# A minibinder on the helical face of a Vibrio aldolase

The surface covered by the binder was a largely helical face of 2,4-dihydroxyhept-2-ene-1,7-dioic acid aldolase from Vibrio. It was bordered by loops and mixed charged side chains with histidines and nonpolar groups. All structures and binding effects described here were computed, not measured.

The target sequence, possibly a single domain of the enzyme: MGPFATETIIQSEHASKYLTVLCRHFARKVDAKWNETSGTVYFPVGVTTMTVSDEANLLTIQCVSDTKQQLEHQKLIISEHIDTYSRRETIEVCWSND

The starting minibinder, 66 residues long: SEELRRELMSMLGRSAKGAFRAARRIVRKHDIDDDEIIDDILDIPFGGPLAGYAVIQRILEAVDNQ

Backbone model:
């Protein structure tokens, strides 16, 4: 039984930008805290944390939810937002629990 | 520009998900690079029946200011 967790790792030279725009966007609707290398977003359906390694151009996104259904909902939210912001590059979001 | 306006007007009457997908496609097709517009598009499913109209107005304004 929960909590249920997953992660995705995105390799992009724009990793820091994605952390910033995602956290700033979500802060319009929910509680979110971030700096240049890390961020946390508190959704009704769970908690998402993000970490950037500028040296490796990596954005690590981890999601935790109380139920499987909530976790899948959180994954869809993150995937759609990444896809929408990644206008000039192709990013496939692959989650560890897929 | 007339093609863009026609495409944007087609968003009226779509479901929230349909409007979101159409707006995303239109922004990509026309290479509209504005983070505020992207923020508004992502909010369409949460904004009720008038959210699509508000997004149309903002996209038209961005294009007209070029």
């Amino acid at each position: 039984m929960g909590p249920f967790a997953t992660e995705t790792i995105i390799q992009s030279e724009h990793a820091s930008k994605y952390l910033t725009v995602l956290c700033r966007h979500f802060a319009r609707k929910v509680d979110a805290k971030w700096n240049e290398t890390s961020g946390t977003v508190y959704f009704p359906v769970g908690v998402t944390t993000m970490t950037v390694s500028d040296e490796a151009n990596l954005l690590t996104i981890q999601c935790v939810s109380d139920t499987k259904q909530q976790l899948e909902h959180q994954k869809l939210i993150i995937s759609e937002h990444i896809d929408t912001y990644s206008r000039r590059e192709t990013i496939e979001v692959c989650w560890s629990n897929d | 520009s007339e093609e863009l306006r026609r495409e944007l007007m087609s968003m009226l009457g779509r479901s929230a998900k349909g409007a979101f997908r159409a707006a995303r496609r239109i922004v990509r097709k026309h290479d509209i690079d504005d983070d505020e517009i992207i923020d508004d598009i992502l909010d369409i499913p949460f904004g009720g029946p008038l959210a699509g109209y508000a997004v149309i107005q903002r996209i038209l304004e961005a294009v007209d200011n070029q």

Each mutant was made from, and compared with, the best design so far, called the template. Substitutions always refer to the binder.

## The second helix and the loop before it

The first mutant carried D43S, in the binder's second helix, where the aspartate had formed salt bridges with target R28 and K29. Swapping in serine was predicted to leave a stronger binder, and the mutant became the template. S43 hydrogen-bonded to target R28, while binder K17 and F20 gained contacts with target L76 and H81. A small neutral residue may have let the helices settle differently, although the contacts alone did not explain why giving up salt bridges helped.

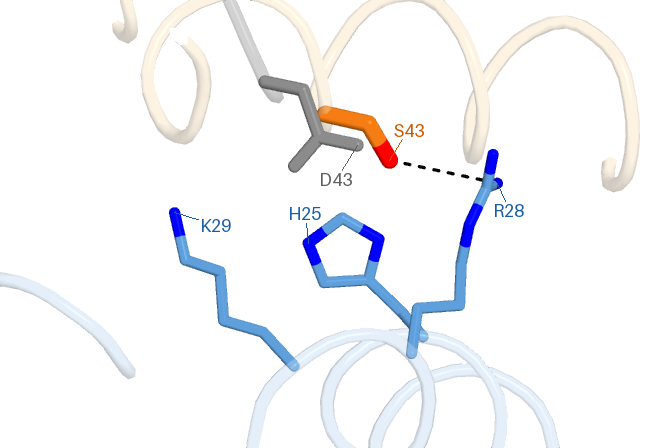
D43S beside target H25, R28 and K29, with the old side chain gray, the new one orange and target residues blue. In every panel, a dashed line is a polar contact in that particular model; the discussion ignores those that don't recur across predictions.

L42Y replaced a leucine that had nestled against target H81, T84 and Y85. It rendered the binder far less potent in the prediction, and leucine stayed. The mutant could not be placed reliably on the target. Tyrosine's long, rigid ring and hydroxyl probably did not fit the space that leucine had filled.

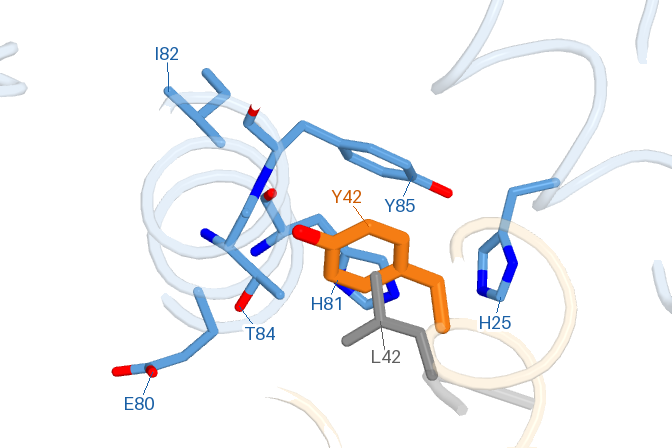
L42Y, laid onto the template's pose, among target H25, E80, H81, I82, T84 and Y85.

D39S+P49Y changed two positions in the same helix. D39 had made a backbone hydrogen bond with target H25, and P49 had no lasting contact. Set against the template, the mutant showed far superior computed binding, and both substitutions were carried forward. S39 hydrogen-bonded to target H25 and R28, and binder D35 gained a salt bridge with target K17. Y49 found no steady partner yet, but removing a proline may have regularized the helix. Neither substitution could be credited alone.

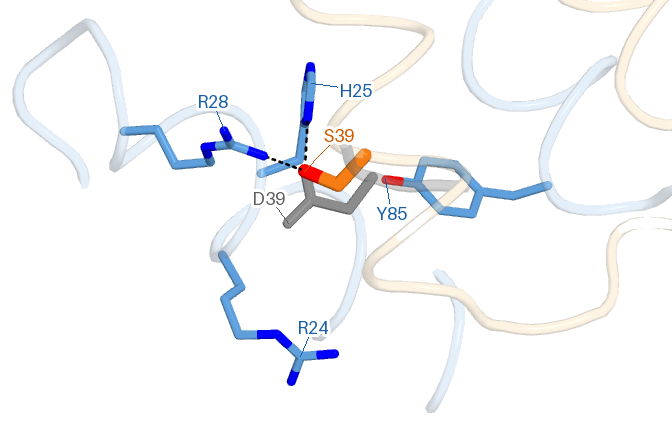
D39S with target R24, H25, R28 and Y85.

V27L+D33Y altered the first helix and the connecting loop. V27 had rested on target T84 and R87, while D33 had formed salt bridges with target R87 and R88 and a backbone hydrogen bond with R87. The predicted result was a far worse binder, and the template stood. No dependable binding geometry emerged. Removing an acid from between two arginines was a plausible cause, though the larger leucine may have contributed.

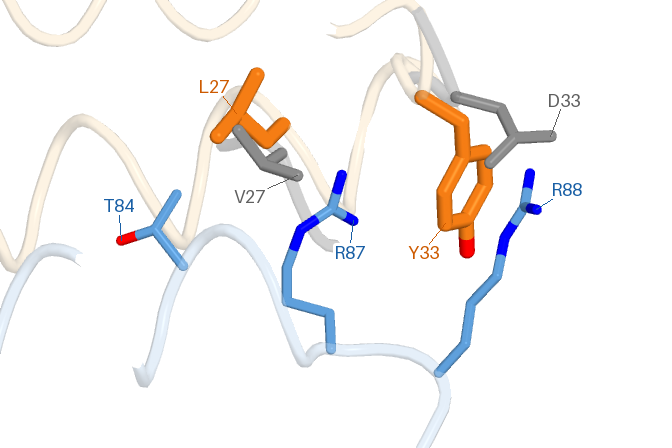
V27L+D33Y near target T84, R87 and R88.

## The first helix and its neighbors

G13Y put a side chain on the first helix where glycine had made no sustained contact. The modeled complex suggested much tighter binding, and this mutant became the template. Y13 lay against target E72, H73 and L76, and binder R6 and M9 now reached target Q69, with M9 also meeting H73. The ring apparently covered unused surface and drew the start of the helix onto the target. Replacing flexible glycine may also have steadied the helix.

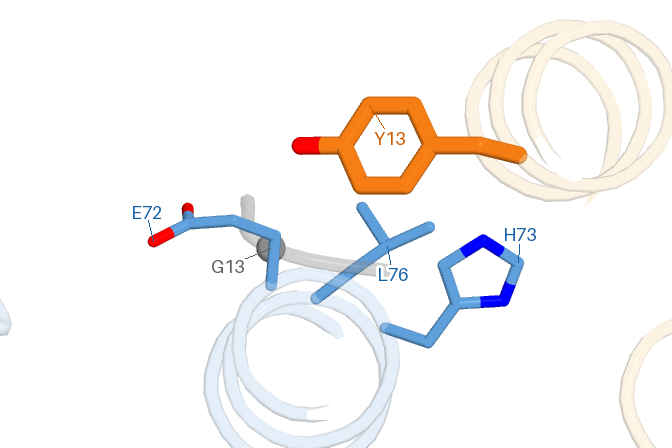
G13Y with target E72, H73 and L76, the old binder laid onto the new pose.

Y53F removed the hydroxyl from a second-helix tyrosine that had leaned on target P44 and V45. With phenylalanine there, affinity was expected to hold steady, and the template was kept. F53 touched the same residues, suggesting that the ring supplied what this nonpolar loop needed.

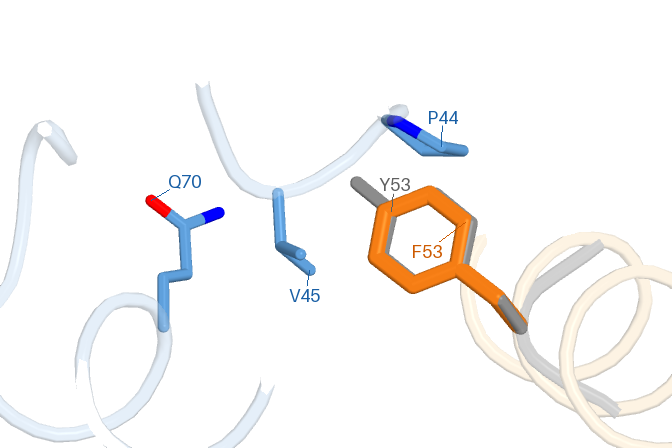
Y53F beside target P44, V45 and Q70.

A16S added a hydroxyl to a first-helix alanine that had only grazed target L76. The swap left a much weaker binder in the prediction and was discarded. S16 had no stable target contact, and binder R6 and M9 lost their hold on target Q69 and H73, although contacts formed elsewhere around target D83 and T84. Serine favors helices less than alanine and may have unsettled this segment. The lost touch on L76 hardly explained so large an effect.

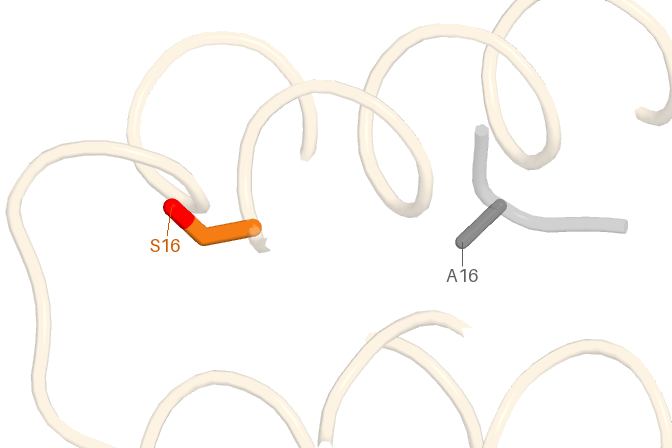
A16S, with the old binder laid onto the new pose and no target residue close enough to be drawn.

L12W+I38V enlarged a first-helix leucine that had contacted target H73 and shortened a second-helix isoleucine that had contacted target Y85 and R87. The pair was predicted to make the binder far less potent, and neither substitution was retained. The complex could not be modeled with confidence. Tryptophan may have been too bulky beside H73, but this mutant alone could not separate the two effects.

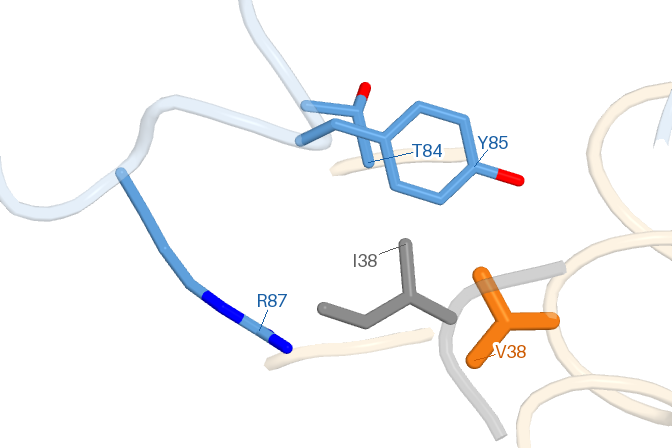
I38V with target T84, Y85 and R87.

## Charged and nonpolar contacts along both helices

D35E lengthened an aspartate near the start of the second helix, which had paired with target K17 and R87 and lain against target V21 and Y85. Its computed binding was indistinguishable from the template's, so aspartate remained. E35 kept only the salt bridge to target K17. Preserving the negative charge was apparently enough, even with a looser fit.

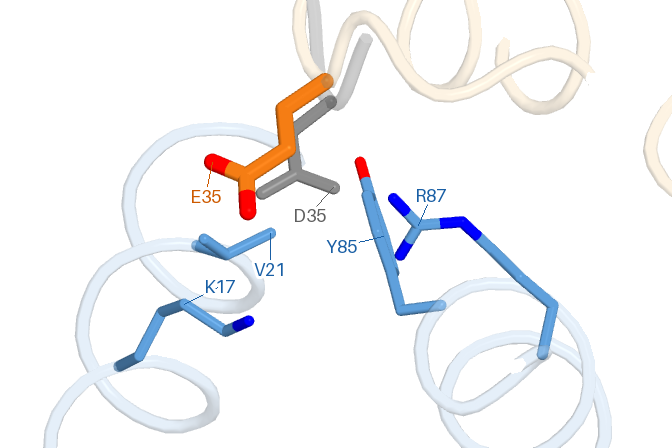
D35E among target K17, V21, Y85 and R87.

S43D+F46Y restored the original aspartate and added a hydroxyl one turn along the helix. S43 had hydrogen-bonded to target R28, and F46 had sat among target F26, K29, F43, I77 and H81. The prediction was a far worse binder, and the template was unchanged. The mutant's position on the target was uncertain. Aspartate had already fared less well than serine at 43, and burying a hydroxyl in a mostly nonpolar pocket may have added to the cost.

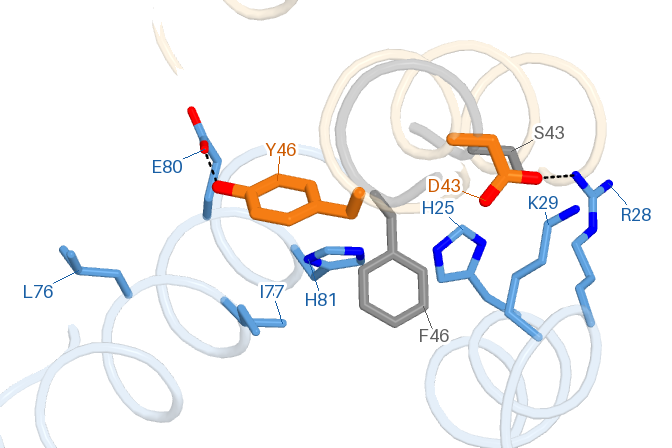
S43D+F46Y near target H25, R28, K29, L76, I77, E80 and H81.

M9L exchanged a first-helix methionine that had touched target Q69 and H73 and made a backbone hydrogen bond with H73. The modeled complex indicated no real change in binding, and methionine was kept. L9 reproduced those contacts, and binder Y53 gained a hydrogen bond to target Q70. Either nonpolar side chain seemed able to cover this patch.

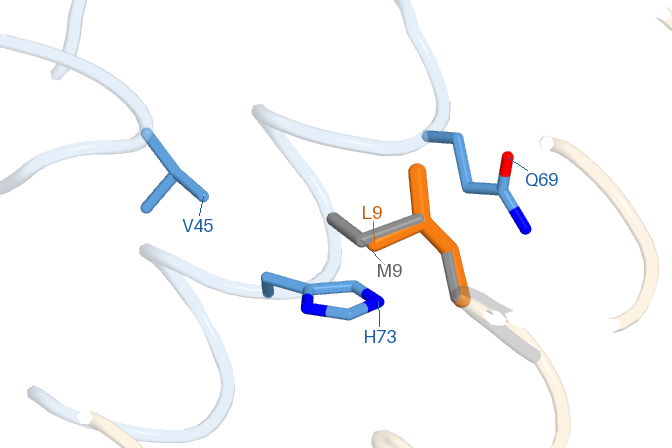
M9L with target V45, Q69 and H73.

V27E+I38V placed an acid where valine had touched target T84, and again shortened the isoleucine next to target Y85 and R87. With both in place, predicted affinity stayed about level, and the template remained. E27 kept the T84 contact and formed a salt bridge with target R87, while V38 held Y85 but lost R87. The effects may have offset each other. Still, valine was tolerated here, which made L12W the likelier cause of the earlier loss.

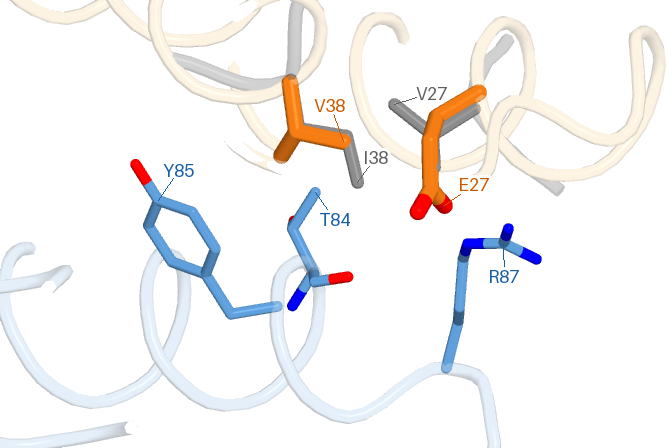
V27E+I38V beside target T84, Y85 and R87.

## The second helix opposite target H25 and Y85

S39L replaced the serine that had hydrogen-bonded to target H25 and R28. Swapping in leucine was predicted to leave an equally good binder, and it was not adopted. L39 rested against target V21, H25 and Y85, while binder S43 lost its hydrogen bond to target R28. Nonpolar contact seemed to compensate for the lost polar bonds.

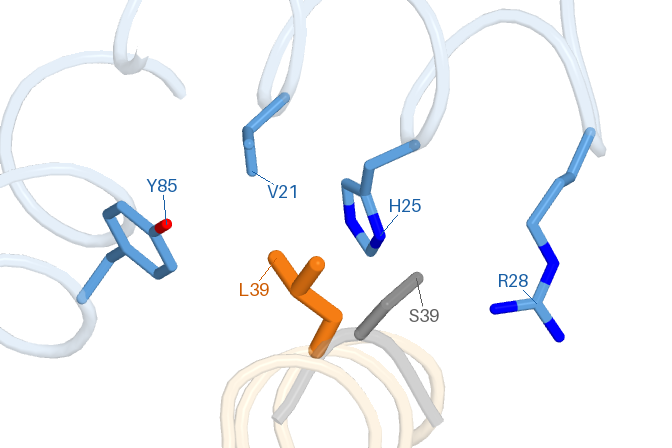
S39L among target V21, H25, R28 and Y85.

E36D+S39D shortened a glutamate that had paired with target R24 and returned aspartate to the serine's place beside target H25 and R28. The mutant was about as potent as the template in the prediction, so nothing was carried forward. D36 preserved its salt bridge, and D39 hydrogen-bonded to target H25 and formed a salt bridge with target R28. Position 39 thus appeared permissive, hinting that P49Y had contributed much of the earlier gain, though it was never tested alone.

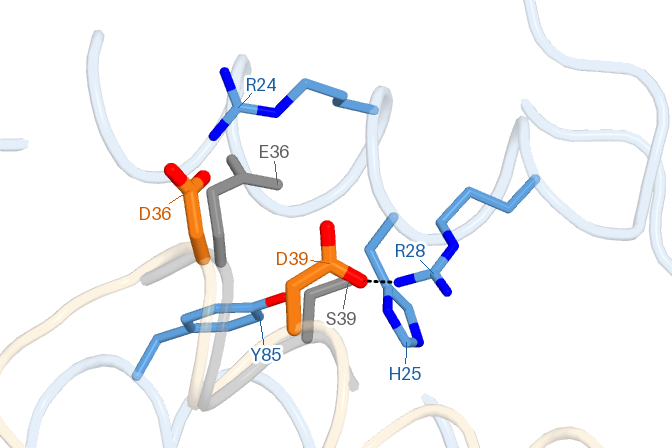
E36D+S39D with target R24, H25, R28 and Y85.

F46L removed the ring that had sat among target F26, K29, F43, I77 and H81. Compared with the template, its modeled binding was much the same, and phenylalanine stayed. L46 contacted target H25, F26 and K29, while binder F20 picked up target I77. Nonpolar character seemed to matter more here than aromaticity.

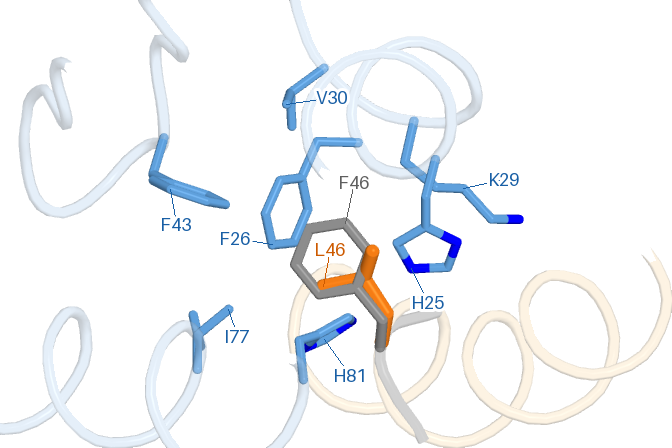
F46L among target H25, F26, K29, V30, F43, I77 and H81.

D35I put a branched hydrocarbon in place of the aspartate that had bridged target K17 and R87 and touched target V21 and Y85. The computed outcome was a far worse binder, and it was set aside. No trustworthy arrangement of the complex was found. Since glutamate had been tolerated, the likely cause was the loss of negative charge beside these basic residues.

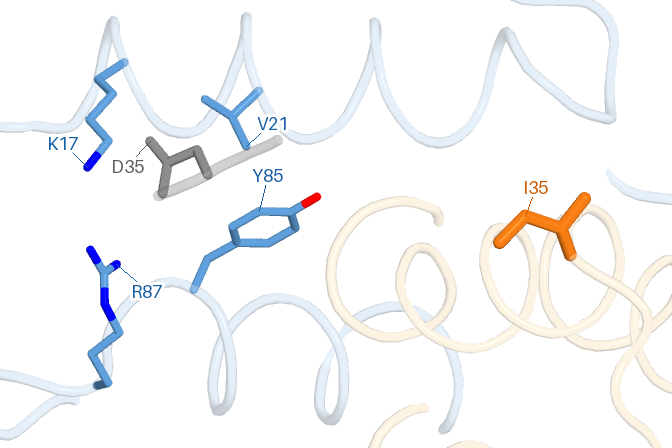
D35I, laid onto the template's pose, with target K17, V21, Y85 and R87.

## The whole interface

The best design carried G13Y, D39S, D43S and P49Y. Its predicted binding far exceeded that of the start, and its interface was modeled with confidence. In this complex, binder Y49 lay against target H73 and I77 and hydrogen-bonded to H73.

Its sequence: SEELRRELMSMLYRSAKGAFRAARRIVRKHDIDDDEIISDILSIPFGGYLAGYAVIQRILEAVDNQ

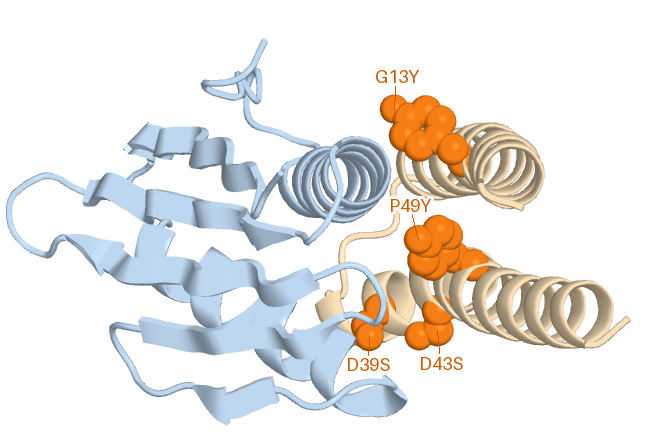
The whole final complex, with the target pale blue, the binder pale orange and side chains that differ from the start as orange spheres.

The predictions favored a nonpolar core with acids at selected points on its rim. The core comprised leucine at binder position 42 against target H81, T84 and Y85, phenylalanine or leucine at 46 by target F26 and K29, and an aromatic ring at 53 over target P44 and V45. Around target H73 and L76, they favored tyrosine at 13, supported by methionine or leucine at 9, leucine at 12 and probably tyrosine at 49.

On the rim, they favored an acid at 35 facing target K17, and probably one at 33 facing target R87 and R88. Serine was preferred to aspartate at 43, despite the nearby basic residues, whereas 39 accepted serine, leucine or aspartate. The clearest choices to avoid were tyrosine at 42, serine at 16 and isoleucine at 35. Tryptophan at 12, tyrosine at 33 and tyrosine at 46 were also suspect, although each was seen only alongside another substitution.